User: The target is a DUF721 domain-containing protein from an Acidobacteriota bacterium.

Target sequence: MKSVGSVLSQFLDRIASDEEIALIFLSELWPQIVGKDLASKSRPLALRDKRLLLTVPSEIWAKELTQLREMLVHAVNKHWDLSLIEKIDFEVRT

Starting antibody Fv, numbered sequentially along each chain: VH: QVQLQESGAEVMKPGASVKISCKATGYTFTDFDMEWVKQRPGHGLEWIGEIDPENGDTYYNEKFKGKATFTADTSSNTAYMQLSSLTSEDSAVYYCARNNFSWGYWGQGTTLTVSS VL: DIELTQSPATLSVTPGDSVSLSCRASQSVSINLHWYQQKSHESPRLLIKYISTLHSGIPSRFSGSGSGTDFTLSINSVETEDFGMYFCQQSLSYPVTFGGGTKLEIK

Predicted structure:
């Protein structure tokens, strides 16, 4: 059977290579990745070509998150120690 | 412009209860959580907890469970904090603050004095 | 609870000096570290959010840096209006916690 280190490595390889799987884990762990405040008013919706789409409840929230875009990219990538995303876009959903 | 107006200073006896109000103007009250903070001389800032005025959901710092109770009245755009069973340890300045991913707007503070 | 330790407790400077204030967290707070100023008889004023993002209306002489557990607020060329208390805050997880503060005072 595979070691714990080998299982972790396979897990990270799947996240790095399959954006549908990456999106699932980003969505499940969103509060732990970005903190309780940001997670309360944003949700991962889609991930394609290293662009993460977040839903937000209004343009006010989109404007606030735009100021934080680079820090959010850093937080996401640092959580996995991967270059998982490069850009963040927002979609307003009431 | 966003403003948070707190109720005036209170002088209370031990064992009493007090209700501090925080009236919000200049924004949609139900869009943002309201935070409550205690400041005593020499003790810095202590987070008491928060309320989501949209649905009334609350989260309390464990230290203040049983002491503080939050409510929100969406018809008057006012958040409330009730402090029960007052002791001299409850003498402090109490702030409300709006949480828009960060706490950029604060009330002016309500001074509570509990004297025996 | 995540403890935030600020140093120094007091910093005495002359207007025009540049200063740095330290905040150290007992565990990683990711990007969820904020800085406030509080003058006597006033409410806290948000200066810096999420490590380094300047809050609207805050002068550019204020800046923030750091990562994980070790954070710095810098004031380039202190002005007389800058004297007062400075607090760091983490909002990664419950309970929200504040540092004990640094007093910036005139020498």
């Amino acid at each position: 059977m595979k070691s714990v280190g080998s299982v972790l490595s396979q897990f990270l390889d799947r996240i790095a290579s399959d954006e549908e799987i990456a999106l699932i884990f980003l969505s499940e762990l969103w509060p732990q990745i970005v903190g309780k405040d940001l997670a309360s008013k944003s949700r991962p919706l889609a991930l394609r070509d290293k662009r993460l789409l977040l839903t937000v409840p209004s343009e006010i929230w989109a404007k606030e998150l735009t100021q934080l875009r680079e820090m959010l990219v850093h937080a996401v990538n640092k959580h996995w120690d991967l270059s998982l995303i490069e850009k963040i876009d927002f979609e307003v959903r009431t | 412009q966003v403003q948070l107006q707190e109720s005036g200073a209170e002088v209370m006896k031990p064992g009493a209860s007090v209700k501090i109000s925080c009236k919000a103007t200049g924004y949609t009250f139900t869009d943002f959580d309201m935070e409550w903070v205690k400041q005593r001389p020499g003790h810095g800032l202590e987070w008491i907890g928060e309320i989501d005025p949209e649905n009334g959901d609350t989260y309390y710092n464990e230290k203040f469970k049983g002491k503080a109770t939050f409510t929100a009245d969406t018809s008057s755009n006012t958040a409330y904090m009730q402090l029960s069973s007052l002791t001299s340890e409850d003498s402090a300045v109490y702030y409300c603050a709006r949480n828009n991913f960060s706490w950029g707007y604060w009330g002016q503070g309500t001074t509570l004095t509990v004297s025996s | 609870d995540i403890e935030l330790t600020q140093s120094p407790a007091t910093l005495s400077v002359t207007p025009g000096d540049s200063v740095s204030l330290s905040c150290r967290a007992s565990q990683s707070v990711s990007i969820n570290l904020h800085w406030y100023q509080q003058k006597s008889h006033e409410s806290p004023r948000l200066l810096i959010k999420y490590i380094s993002t300047l809050h609207s209306g805050i002068p550019s002489r204020f800046s923030g840096s750091g990562s994980g557990t070790d954070f710095t607020l810098s004031i380039n060329s202190v002005e007389t209006e800058d004297f007062g208390m400075y607090f760091c805050q983490q909002s990664l997880s419950y309970p929200v916690t504040f540092g004990g503060g640094t007093k910036l005072e005139i020498k």

Model: Every structure and change in binding discussed here is a prediction, not a measurement.

User: What does heavy-chain F101K do in the first trial?

Model: This CDR-H3 phenylalanine rests against target D37, L38, K41, W61, E64 and L65. With lysine, predicted affinity falls sharply. The lysine forms a salt bridge with target E64, but heavy-chain N100 loses its hydrogen bond to that residue. Burying a charge among hydrophobic side chains probably costs more than the bridge returns.

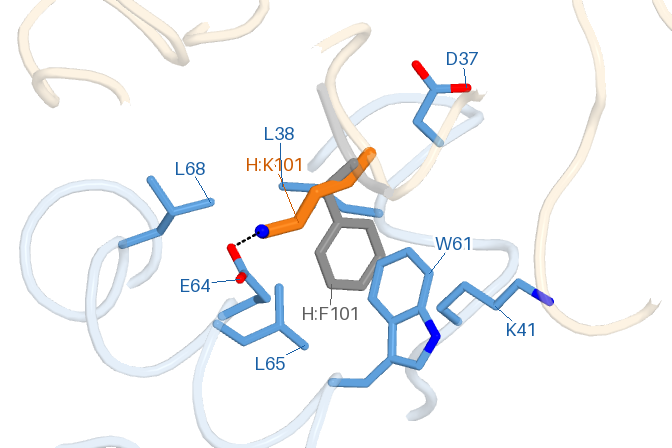
Heavy-chain F101K, with the old side chain gray, the new one orange, and target residues including L38, W61 and E64 blue. The close-ups each come from a single predicted structure, whose polar contacts are dashed; the text goes by what most predictions agree on, which may be fewer bonds.

User: What about light-chain I51L, in CDR-L2?

Model: The isoleucine touches target M71. Predicted binding is essentially unchanged, and the starting design remains the template. Leucine meets the same methionine, apparently offering a similar hydrophobic surface.

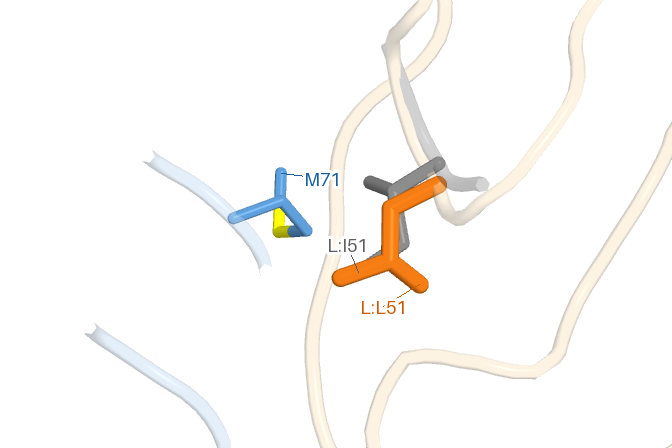
Light-chain I51L beside target M71.

User: And light-chain S91Q with V96H?

Model: Both CDR-L3 residues graze target K36, and the serine also brushes D37. The pair is predicted to destabilize the complex greatly. Neither new side chain can be placed reliably, so contacts cannot explain the loss.

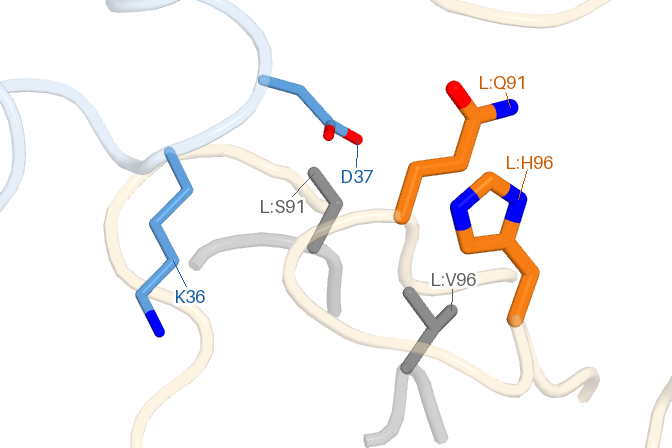
Light-chain S91Q and V96H near target K36 and D37.

User: How does light-chain Y94D fare?

Model: This CDR-L3 tyrosine lies against target K36. Predicted affinity holds about level, and the template stays. Aspartate makes a salt bridge with that lysine, but the bridge between light-chain K49 and target E64 disappears, perhaps cancelling the benefit.

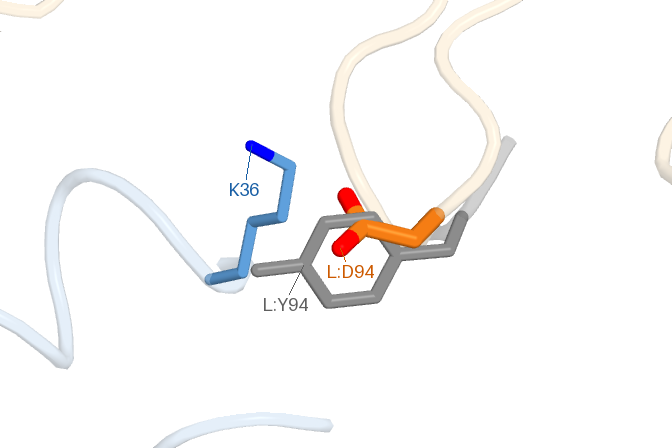
Light-chain Y94D beside target K36.

User: What happens with light-chain S91Y?

Model: The serine only skims target K36 and D37. This variant is expected to be a weaker binder. Tyrosine presses against target D37, while heavy-chain E50 loses its salt bridge to target K36 and heavy-chain N100 its hydrogen bond to target E64. The bulky ring may disturb the fit.

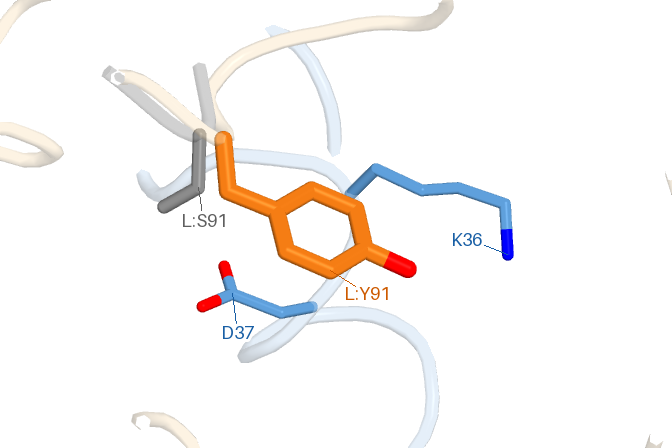
Light-chain S91Y near target K36 and D37.

User: What about light-chain I31F with L92F?

Model: The isoleucine, in CDR-L1, touches target M71 and A75; the leucine, in CDR-L3, shares a backbone hydrogen bond with target K36. Predicted affinity rises, and this design becomes the template. Light-chain F31 additionally reaches target L38 and L72, while light-chain F92 keeps the backbone bond and covers target Q32, V34 and G35. Heavy-chain D33 and D52 also gain salt bridges to target K41. The rings probably bury more surface, though this trial cannot divide the credit.

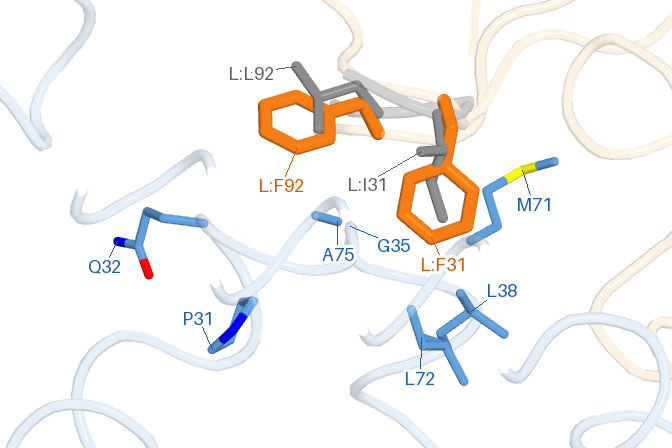
Light-chain I31F and L92F with target Q32, G35, L38, M71, L72 and A75.

User: On that template, what do light-chain Y50K and F92L do?

Model: The CDR-L2 tyrosine contacts target L38 and L68, and the phenylalanine covers target Q32, V34 and G35. Predicted binding is greatly reduced. Lysine retains only target L68, and leucine only the backbone bond. Lost packing at either site could be responsible.

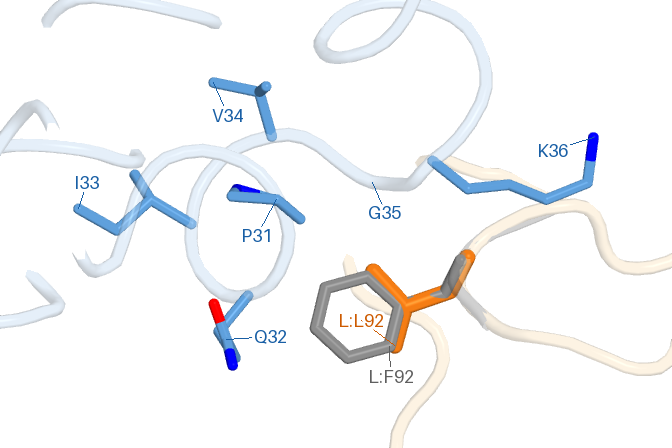
Light-chain F92L along target P31 through K36.

User: And light-chain Y94E?

Model: The tyrosine still leans on target K36. This substitution is predicted to diminish binding. Glutamate touches the lysine without forming the salt bridge that aspartate makes, so perhaps nothing compensates for the missing ring.

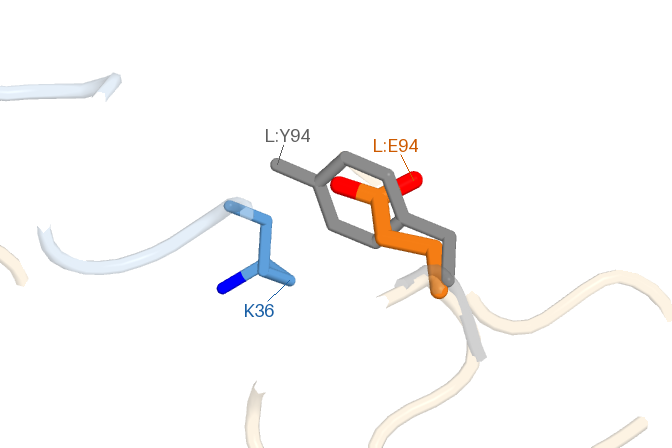
Light-chain Y94E beside target K36.

User: What comes of heavy-chain N99K with F101K?

Model: The CDR-H3 asparagine hydrogen-bonds to target D37, and the phenylalanine occupies the patch around target L38, W61 and L65. The result is expected to be a far weaker binder. Heavy-chain K99 loses the hydrogen bond, and heavy-chain K101 leaves the patch for target E64, Q67 and L68. Its new polar bonds seem a poor exchange, although both substitutions may contribute.

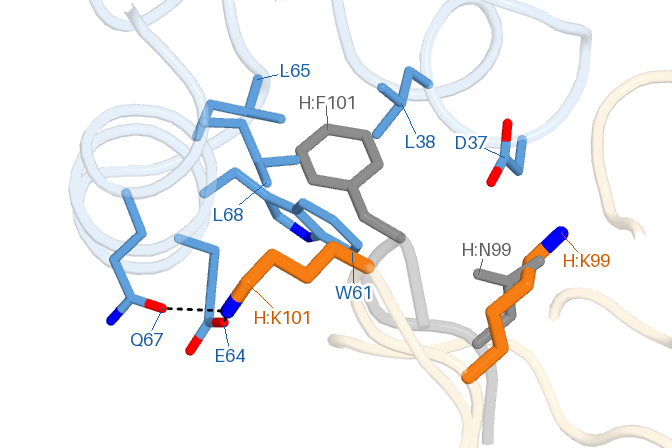
Heavy-chain N99K and F101K with target D37, L38, W61, E64, Q67 and L68.

User: How about light-chain Y50R?

Model: The tyrosine sits against target L38 and L68. Predicted binding is about the same, so the template stays. Arginine contacts target L68 and M71, and its long side chain may replace enough of the ring's packing.

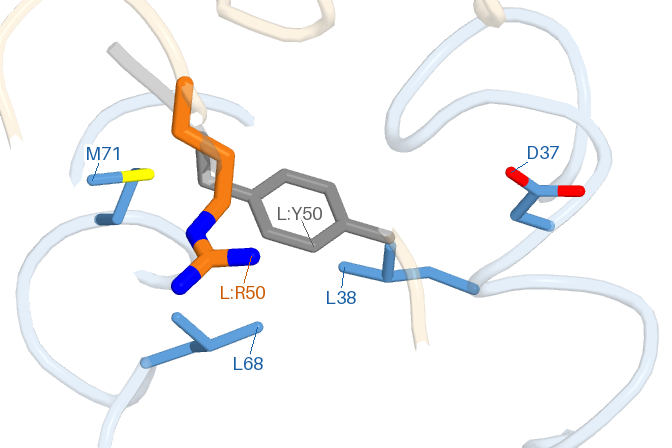
Light-chain Y50R with target D37, L38, L68 and M71.

User: What if heavy-chain F101L is paired with light-chain Y94T?

Model: The phenylalanine spans the patch around target W61, and the tyrosine touches target K36. Predicted affinity hardly moves, and the pair is not kept. Leucine holds the hydrophobic contacts but lets go of target E64, while threonine still meets target K36. Both could be neutral, or their effects could cancel.

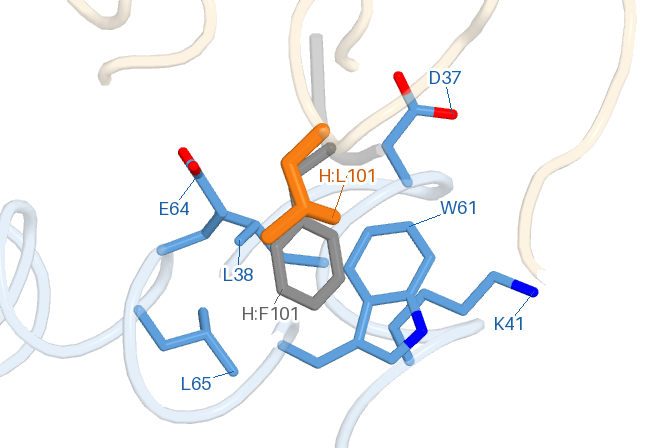
Heavy-chain F101L among target D37, L38, K41, W61, E64 and L65.

User: And heavy-chain D52E with light-chain S52P?

Model: The CDR-H2 aspartate forms a salt bridge with target K41, and the CDR-L2 serine grazes target M71. Predicted binding is roughly unchanged, leaving the template in place. Glutamate finds no lasting partner, whereas proline settles against the methionine, possibly offsetting the lost bridge.

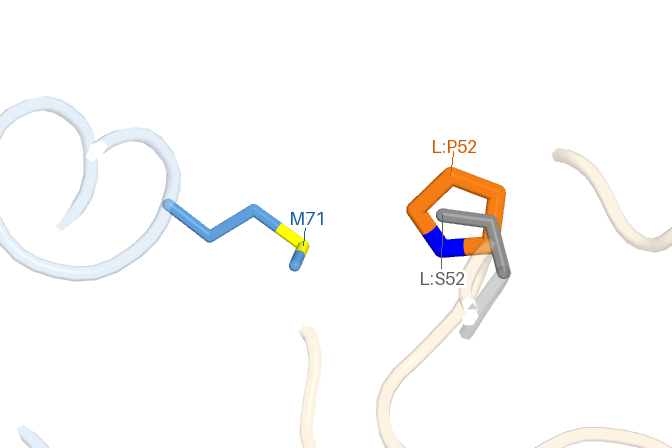
Light-chain S52P beside target M71.

User: What do light-chain S52F and Y94R do together?

Model: The serine is at the edge of target M71, and the tyrosine is against target K36. The variant is expected to bind about as well as the template, which stays. Phenylalanine contacts the methionine, and arginine lies along the lysine despite their like charges. Added packing and new polar bonds elsewhere may balance the repulsion.

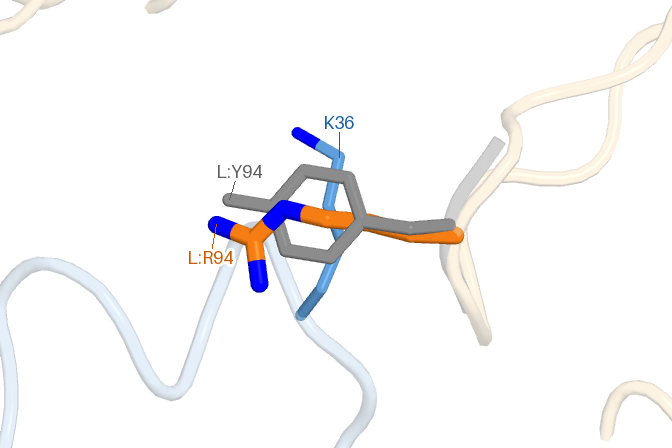
Light-chain Y94R beside target K36.

User: What about heavy-chain F101D?

Model: The phenylalanine touches target D37, L38, K41, W61, E64 and L65. Aspartate is predicted to destabilize the complex. It keeps only target W61 and E64, placing its negative charge near the latter's. Repulsion and lost hydrophobic contact are the likely causes.

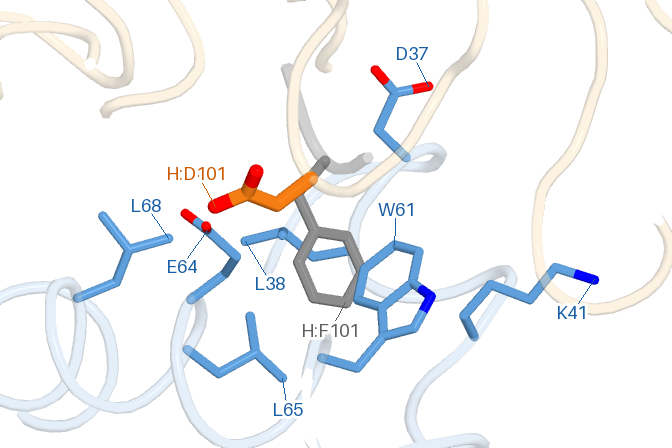
Heavy-chain F101D among target residues including L38, W61, E64 and L65.

User: How does light-chain F31Y fare?

Model: The phenylalanine nestles among target L38, M71, L72 and A75. Predicted affinity falls. Tyrosine loses contact with both leucines, probably because its hydroxyl is poorly suited to that hydrophobic recess.

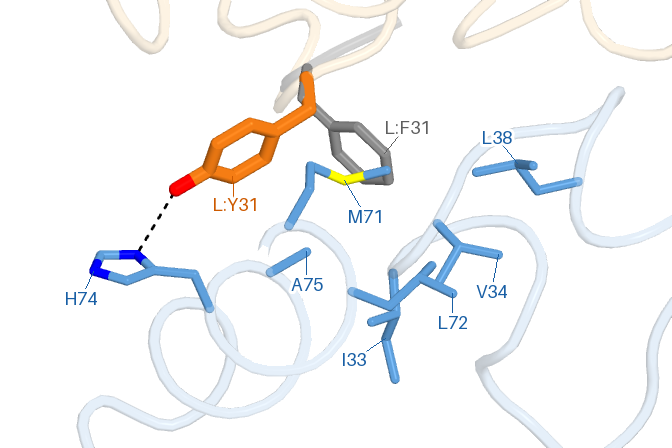
Light-chain F31Y with target V34, L38, M71, L72 and A75.

User: And heavy-chain F101L alone?

Model: The phenylalanine rests on target D37, L38, K41, W61, E64 and L65. Leucine is predicted to boost binding and joins light-chain F31 and F92 in the template. It contacts target D37, L38, W61 and L65, releasing K41 and E64. Light-chain S30 gains a hydrogen bond to the backbone of target I33, and light-chain I51 regains target M71, although the salt bridges to target K41 go. A smaller hydrophobic side chain may seat the antibody better. The comparison also suggests that light-chain Y94T cancels this gain in the earlier pair.

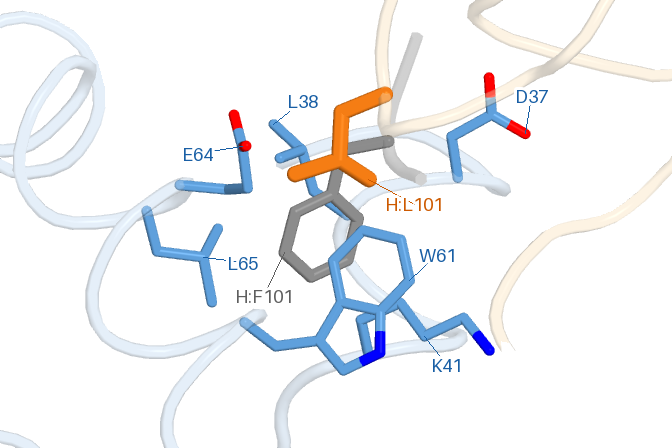
Heavy-chain F101L among target D37, L38, K41, W61, E64 and L65.

User: What does heavy-chain N99K do alone?

Model: The asparagine hydrogen-bonds to target D37. Predicted binding is reduced, so the template keeps its asparagine. Lysine only brushes target D37, S40 and W61, forming no salt bridge, and heavy-chain L101 loses contact with target D37. Lysine is probably too long for the asparagine's role.

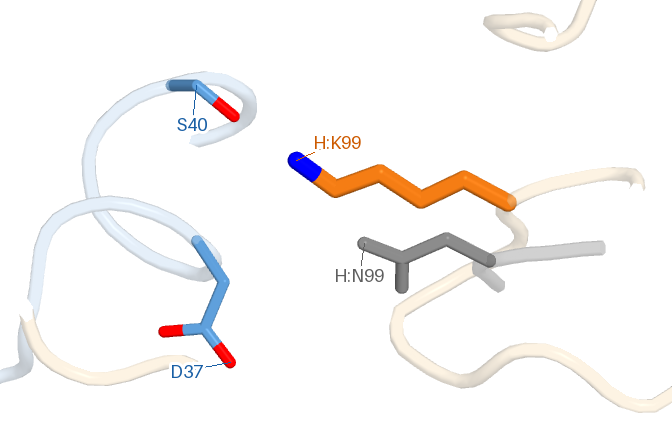
Heavy-chain N99K near target D37 and S40.

User: Which design is best overall?

Model: The one with light-chain I31F and L92F and heavy-chain F101L, which is expected to be a far stronger binder than the start.

Its sequence: VH: QVQLQESGAEVMKPGASVKISCKATGYTFTDFDMEWVKQRPGHGLEWIGEIDPENGDTYYNEKFKGKATFTADTSSNTAYMQLSSLTSEDSAVYYCARNNLSWGYWGQGTTLTVSS VL: DIELTQSPATLSVTPGDSVSLSCRASQSVSFNLHWYQQKSHESPRLLIKYISTLHSGIPSRFSGSGSGTDFTLSINSVETEDFGMYFCQQSFSYPVTFGGGTKLEIK

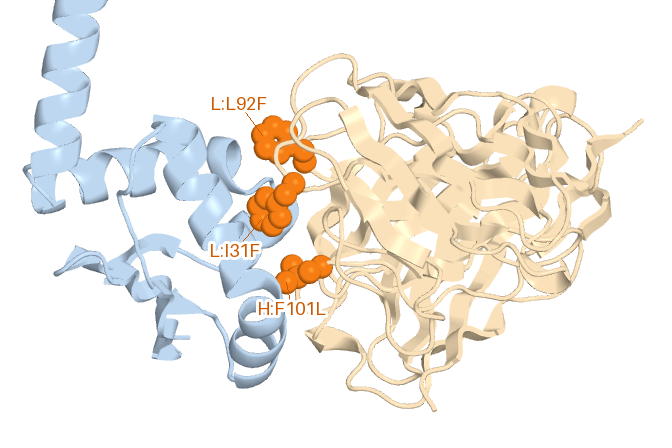
The final complex, with the target pale blue, the binder pale orange and the substituted side chains as orange spheres.

User: What does this target want from a binder?

Model: The predictions favor hydrophobic side chains fitted to its helices: leucine at heavy-chain 101 against target L38, W61 and L65, and phenylalanine at light-chain 31 against target V34, L38, M71, L72 and A75. Phenylalanine at light-chain 92 covers target Q32 and G35, though its contribution is never isolated. They also favor keeping heavy-chain N99 for its hydrogen bond to target D37, light-chain Y94 against target K36, and a large side chain at light-chain 50 against target L68.

They disfavor either charge at heavy-chain 101, lysine at heavy-chain 99, a hydroxyl on the ring at light-chain 31, and bulk at light-chain 91. Although the site has many charged residues, adding an opposite charge nearby brings no predicted gain in these trials.